Designing a small protein against a starfish L-dopachrome isomerase

How does a small helical protein hold on to a surface where charged, polar and oily groups sit side by side? Covering a hydrocarbon side chain can pay, but covering a charge costs it its water, and something has to make up the loss. That is the problem posed by this site on L-dopachrome isomerase from Valvatida, and we approach it with a 75-residue minibinder.

Here is the target: MPILEIQTNLNADALPSDFCVKLVEMSASIFKRPKHAMLVALSTDERLYAGVDGTDPVFLMRVINADAFEDADENRQTIKALSDFLSGEIGVPEKSIRIILVNAPSTCVGISEGLLADVIQERQRASNTKPPSQE

And here is the starting binder: SEELDEEVKKLLDDLYDVMEKTPESYSFMSDLWDMRSPGDLFDIIDKYNIPDKFKEQIDKMPDEWYNVLVYLVLT

Structure prediction before any mutation:
């Protein structure tokens, strides 16, 4: 259930009108999830201070996902794919983009069906097979 | 097991590779997200005409494959 939080000091008019649609499509492909499992929170016109005069364009993205981001090699590929997408879509240089990958334990994530850890366990019970994860 | 985890991750990646360039890729991913039983995966394989070799591959896995797959799909 990835959440993409974006803060930028750019104006809304500086972004393509289909930016969120394309971001959902790209991120769904990266994370191998259906588009309806993506949540994008976009905040433009933020008071973000960067560069010598505090006016450099900034695009800060946090990607929050459950029990995720443990493998640095995968994380490098993910960050590169997202950075390339953002620079290509917005036309800002890569130095203007900062991406933070945030692991949220499934015991800390709530979805419509309840706590994600509980939802996973309930669906696993359908097999009547217990995983050997308790050792 | 770590070996089963790797095997199921490869299965999932291979299923995505079959479906990613098809017009049905979105509905396929949505059906995976909505799985409630091991039989649902076999129904998905049939629904999208995915090669039967995947069913044979799954039949050779330890019974815990479904629990690993559910975890990977939901996280």
């Amino acid at each position: 259930m990835p959440i993409l939080e974006i803060q930028t000091n750019l104006n809304a008019d500086a972004l393509p009108s289909d930016f969120c649609v394309k971001l959902v499509e790209m991120s769904a492909s990266i994370f191998k999830r259906p588009k309806h499992a993506m949540l994008v929170a976009l905040s433009t016109d933020e008071r973000l201070y960067a560069g010598v005069d505090g006016t450099d364009p900034v695009f800060l993205m946090r990607v929050i996902n459950a029990d995720a981001f443990e493998d640095a090699d995968e994380n490098r590929q993910t960050i590169k794919a997202l950075s390339d997408f953002l620079s290509g879509e917005i036309g800002v240089p890569e130095k203007s983009i900062r991406i933070i990958l945030v692991n949220a334990p499934s015991t800390c994530v709530g979805i419509s069906e309840g706590l994600l850890a509980d939802v996973i366990q309930e669906r696993q019970r359908a097999s009547n097979t217990k995983p050997p994860s308790q050792e | 097991s770590e070996e089963l985890d790797e095997e199921v991750k490869k299965l999932l990646d291979d299923l995505y590779d079959v479906m990613e360039k098809t017009p049905e890729s979105y509905s396929f991913m949505s059906d995976l997200w909505d799985m409630r039983s091991p039989g649902d995966l076999f129904d998905i394989i049939d629904k999208y005409n995915i090669p039967d070799k995947f069913k044979e591959q799954i039949d050779k896995m330890p019974d815990e494959w479904y629990n690993v797959l559910v975890y990977l799909v939901l996280t």

All the structures and binding outcomes here come from calculation, and none from experiment.

At the start, the binder's first two helices lie along the target's Lys32 to His36, while its fifth helix and tail reach the target's Asp67, Ile120, Arg123 and Gln124. Each step makes substitutions in the best binder so far, the working design, and is judged against it.

We begin with Tyr26Asp, Trp33Tyr and Glu56Lys, which together are predicted to boost binding. In the second helix, Asp26 gives up the tyrosine's contacts with target Pro34 and His36 but hydrogen-bonds to the backbone of target Lys35. Tyr33 leaves target Met1 and gains target His36 and Ala37, while Lys56 has no lasting contact. The smaller side chains may fit this loop better. All three enter the working design.

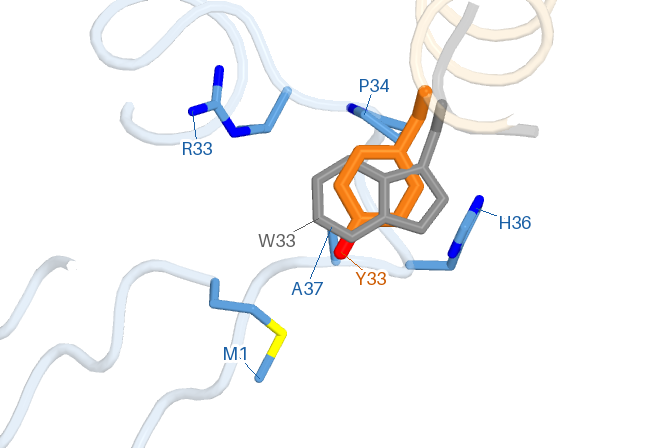
Trp33Tyr beside target Met1, Arg33, Pro34, His36 and Ala37, with the old side chain gray, the new one orange and the target blue. Dashes in these pictures mark polar contacts in a single prediction; the description keeps to bonds found in a majority of the models.

Next come Ser30Asn, Tyr33Lys and Leu74Phe, and binding is predicted to diminish sharply. Asn30 loses the serine's hydrogen bond to target His36, and Lys33 loses all the ring's packing. Phe74 reaches further, to target Leu116 and Val119, but the set as a whole fails to improve and is dropped.

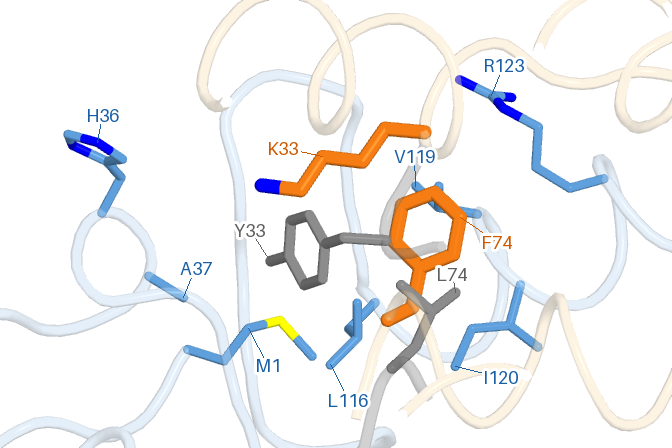
Leu74Phe and Tyr33Lys with target His36, Ala37, Leu116, Val119, Ile120 and Arg123.

Leu74Asp, on its own, is expected to reduce affinity greatly. The leucine, in the fifth helix, rests on target Ile120 and Arg123. Aspartate touches both and even forms a salt bridge with the arginine, but that probably cannot repay stripping water from a carboxylate beside an isoleucine. Leucine stays.

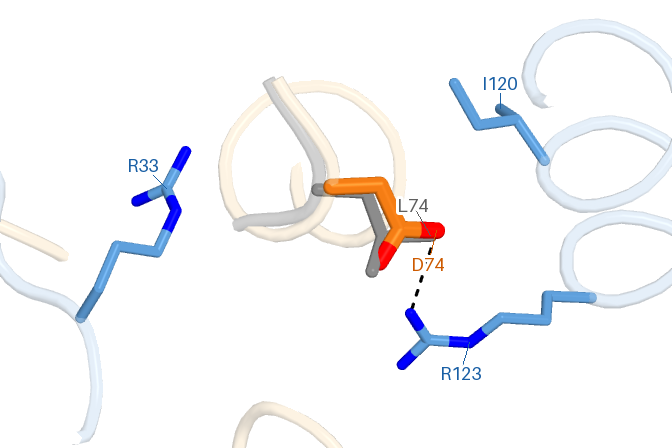
Leu74Asp with target Arg33, Ile120 and Arg123.

Now take Pro23Gly, Leu69Ile and Leu72Arg, a set expected to enhance affinity. Positions 23 and 69 have no stable hold on the target, and Arg72 keeps the leucine's backbone hydrogen bond to target Arg33. Elsewhere, binder Asp17 gains a salt bridge to target Lys32 and binder Tyr33 reaches target Met1, so the benefit may be indirect. We carry all three forward.

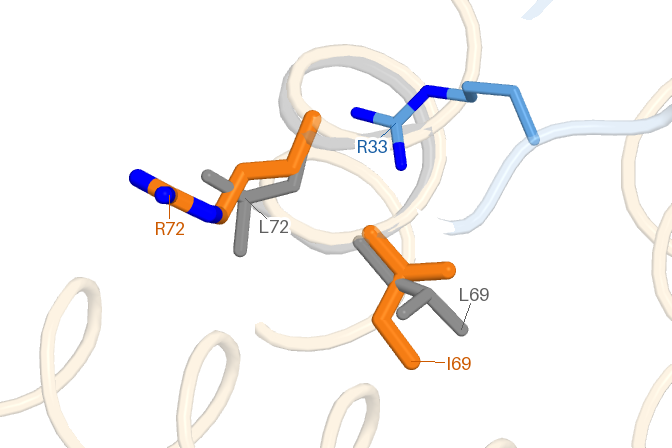
Leu72Arg and Leu69Ile, with target Arg33.

With Asp17Asn, Asp26Met and Met35Arg, predicted binding diminishes. Neutral Asn17 cannot keep the salt bridge, and Met26 leaves target Lys35 for target Ala28. Arg35 adds a backbone hydrogen bond to target Arg123, but losing two acids near lysines plausibly outweighs it. The working design stands.

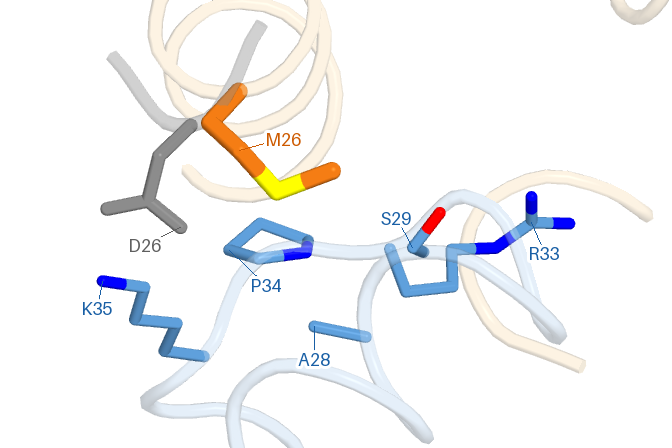
Asp26Met with target Ala28, Ser29, Pro34 and Lys35.

Gly23Pro, Asp26Tyr and Tyr33Trp restore three starting residues and are expected to reduce affinity substantially. Tyr26 regains target Pro34 and His36 but lacks the bond to the Lys35 backbone, while Trp33 loses target Met1 and His36. This supports keeping the earlier substitutions, without telling us which matters most.

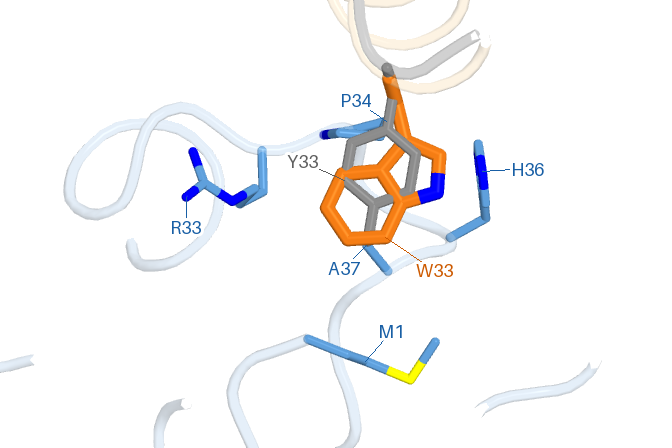
Tyr33Trp with target Met1, Arg33, Pro34, His36 and Ala37.

Met29Ser, Asn67Glu and Val70Ile leave predicted binding about where it was. The binder's new serine loses target Lys32 but still touches target Arg33 and Pro34. Glu67 keeps a backbone hydrogen bond to target Gln124, which needs no particular side chain, and Ile70 adds contact with target Arg123. None is adopted.

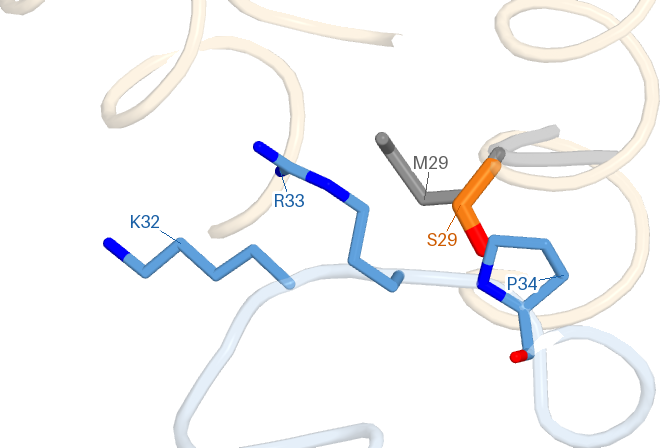
Met29Ser with target Lys32, Arg33 and Pro34.

For Asp40Ser, Leu74Tyr and Thr75Val, the expectation is reduced affinity. Ser40 forfeits a salt bridge to target Lys130, and Tyr74 puts a bulky ring where leucine sat, hydrogen-bonding to target Arg123. At the binder's tip, Val75 swaps contacts with target Asn65 and Asp67 for backbone bonds to target Met1 and Arg33. Any of these could be the cost, and we keep none.

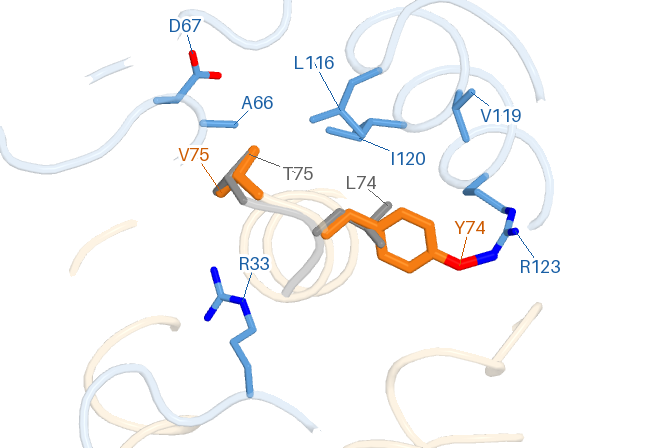
Thr75Val and Leu74Tyr with target Arg33, Ala66, Asp67, Val119, Ile120 and Arg123.

Ser25Ala makes no appreciable difference to expected affinity. Neither side chain at this second-helix position engages the target, and the serine remains.

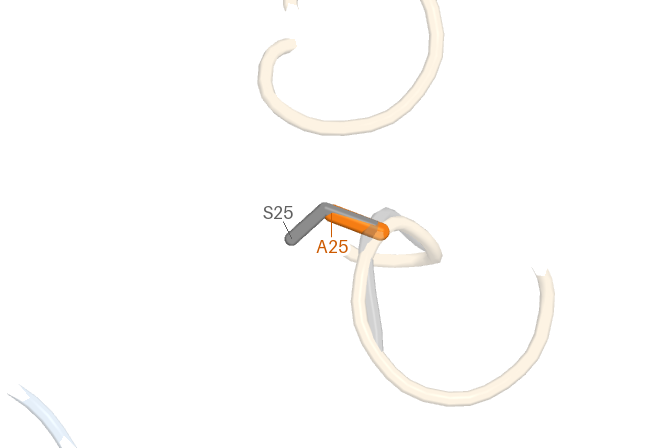
Ser25Ala, with no target residue near enough to draw.

Asp17Trp also leaves predicted binding essentially unchanged. In the first helix, the salt bridge to target Lys32 gives way to a ring packed against that lysine. So the bridge appears replaceable, though we stay with aspartate.

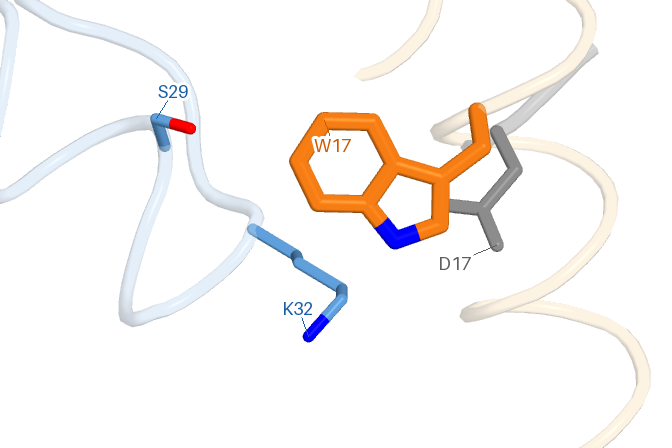
Asp17Trp with target Ser29 and Lys32.

Leu15Gln is predicted to boost binding. Neither residue holds the target, so direct contacts do not explain it. Next door, however, binder Tyr16 gains a hydrogen bond to the backbone of target Ala28 and packs on target Ser29, while binder Asp13 trades its salt bridge to target Lys32 for packing. Perhaps the first helix settles differently. Gln15 joins the working design.

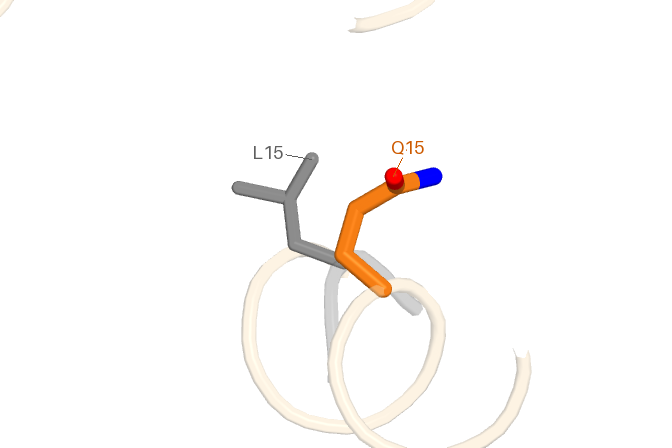
Leu15Gln, with no target residue within drawing range.

Tyr71Lys has little effect on expected affinity. The tyrosine, in the fifth helix, hydrogen-bonds to target Asp67 and lies against target Ile120. Lysine retains only the isoleucine contact, suggesting that the hydrogen bond is dispensable. We keep tyrosine.

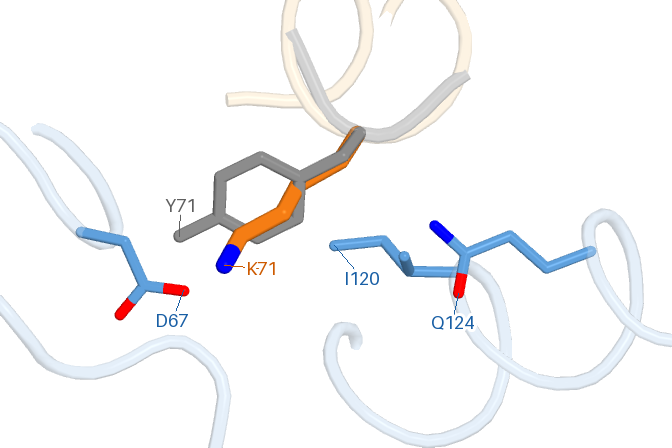
Tyr71Lys with target Asp67, Ile120 and Gln124.

Combine Tyr16Gln, Asp26Trp and Thr75Tyr, and a large reduction in affinity is expected. Gln16 loses target Ala28 and Lys32, and Trp26 loses the hydrogen bond to target Lys35. Both new rings spread widely, with Tyr75 reaching target Ser106, Leu116 and Ile120, but touching more residues need not mean fitting better. The set is discarded.

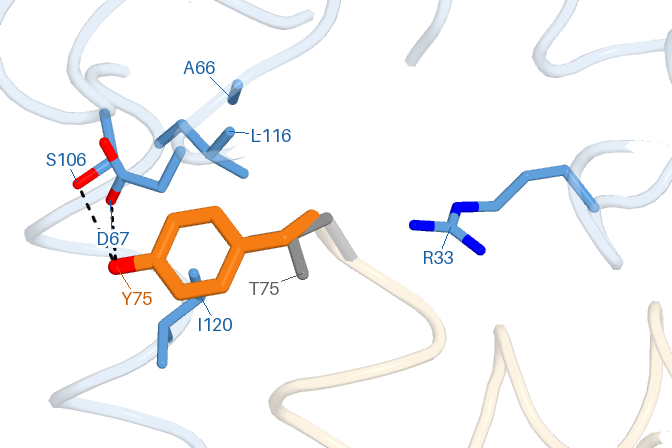
Thr75Tyr with target Arg33, Ala66, Asp67, Ser106, Leu116 and Ile120.

Tyr16Ala, Glu20Ala and Tyr71Trp are predicted to diminish binding markedly. The alanines remove the first helix's hydrogen bonds to target Ala28 and Ser29, while Trp71 still packs but no longer bonds to target Asp67. Since lysine could spare that bond, suspicion falls on the alanines, although tryptophan's bulk may contribute. Nothing is retained.

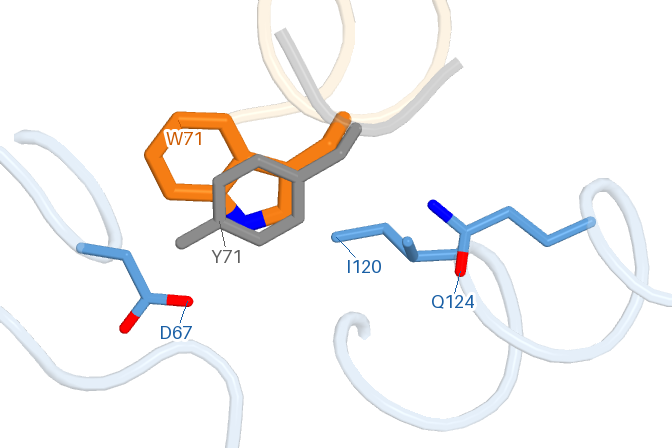
Tyr71Trp with target Asp67, Ile120 and Gln124.

Asp13Leu, Tyr16His and Leu74Val bring a steep reduction in expected affinity. The binder cannot be placed reliably, so we have no new contacts to read. The old residues met target Lys32 on one side and target Ile120 on the other, and disturbing both may be too much. The working design is unchanged.

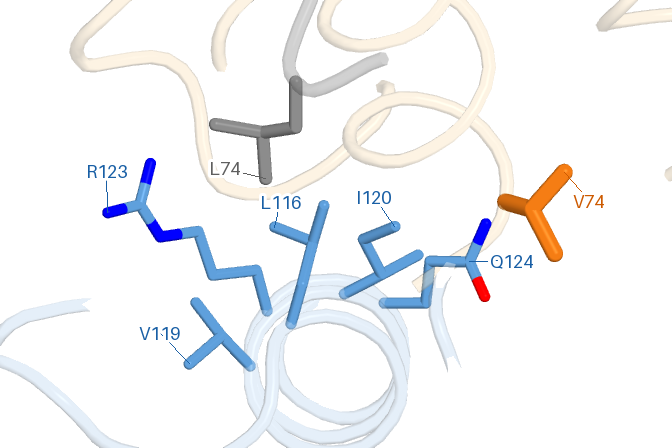
Leu74Val, overlaid on the earlier pose, with target Leu116, Val119, Ile120 and Arg123.

After Tyr33Asp, Arg72Lys and Val73Thr, binding is predicted to diminish severely, again with an uncertain pose. Positions 72 and 73 offered only a backbone bond and a glancing contact with target Arg33. The likelier cause is a carboxylate replacing the ring that covered target Met1, Pro34 and His36. We pass on these too.

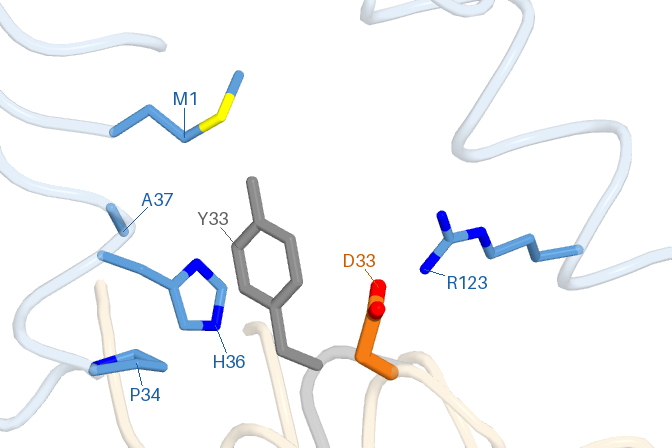
Tyr33Asp, overlaid on the earlier pose, with target Met1, Pro34, His36 and Ala37.

Ser30Tyr, Asp34Gln and Thr75Leu are expected to reduce affinity considerably. Tyr30 presses on target His36, which the serine only grazed, and position 34 still just brushes target Arg123. Leu75 exchanges a backbone bond to target Asn65 for one to target Met1. Crowding is possible, but the contacts give no clear cause, and the set is left behind.

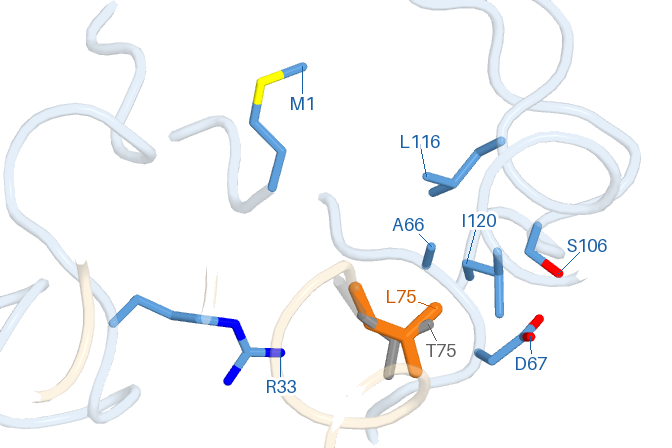
Thr75Leu with target Met1, Arg33, Ala66, Asp67 and Ile120.

With Tyr71His, predicted binding holds steady. The smaller ring reproduces both the hydrogen bond to target Asp67 and the packing on target Ile120. Tyrosine stays in place.

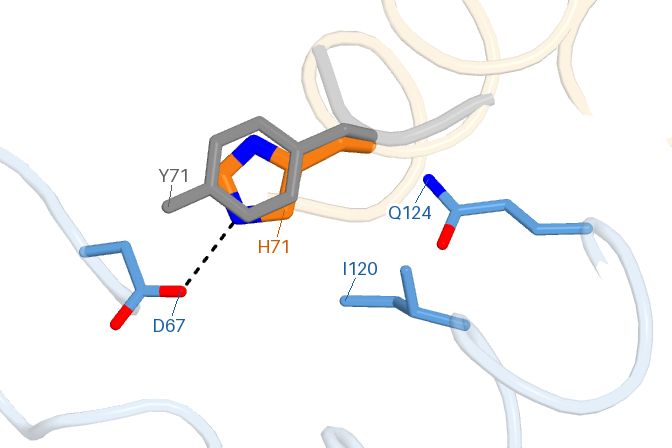
Tyr71His with target Asp67, Ile120 and Gln124.

Asp34Leu, Tyr66Trp and Thr75Tyr are predicted to diminish binding strongly. Leu34 hardly meets the target, and Trp66 keeps the hydrogen bond to the backbone of target Arg123. Tyr75 leaves target Asn65 and Asp67 for target Leu116 and Ile120, while binder Tyr71 loses its hold on that isoleucine, as though the rings compete. These substitutions are set aside.

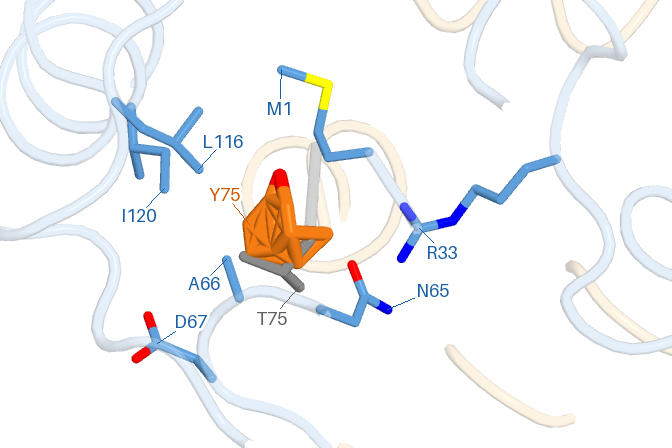
Thr75Tyr with target Arg33, Asn65, Ala66, Asp67, Leu116 and Ile120.

The best design is therefore the one reached with Leu15Gln, which also carries Pro23Gly, Tyr26Asp, Trp33Tyr, Glu56Lys, Leu69Ile and Leu72Arg. Its interface is modelled with confidence, and it is expected to have greatly enhanced affinity over the start.

Its sequence is: SEELDEEVKKLLDDQYDVMEKTGESDSFMSDLYDMRSPGDLFDIIDKYNIPDKFKKQIDKMPDEWYNVIVYRVLT

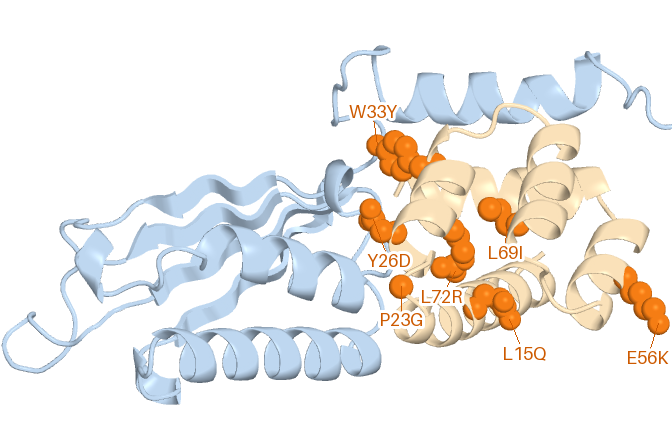
The final complex, with the target pale blue, the binder pale orange and the side chains that differ from the start as orange spheres.

So what does this target want? The predictions favor leucine at binder position 74, against target Ile120 and Arg123, and here the evidence against an acid is direct. Along the target's Ala28 to His36, they favor tyrosines at binder positions 16 and 33 and a small hydrogen-bonding acid at 26. At the tip they favor a compact threonine at 75, near target Asn65 and Asp67. These last four preferences are less certain, because those positions only changed alongside others.

The predictions leave room at binder positions 17, 25 and 71, and favor glutamine over leucine at 15, outside the contact surface. They argue against putting charges on the oily contacts at 33 and 74, and against adding bulk at 26 or 75 simply to touch more of the target.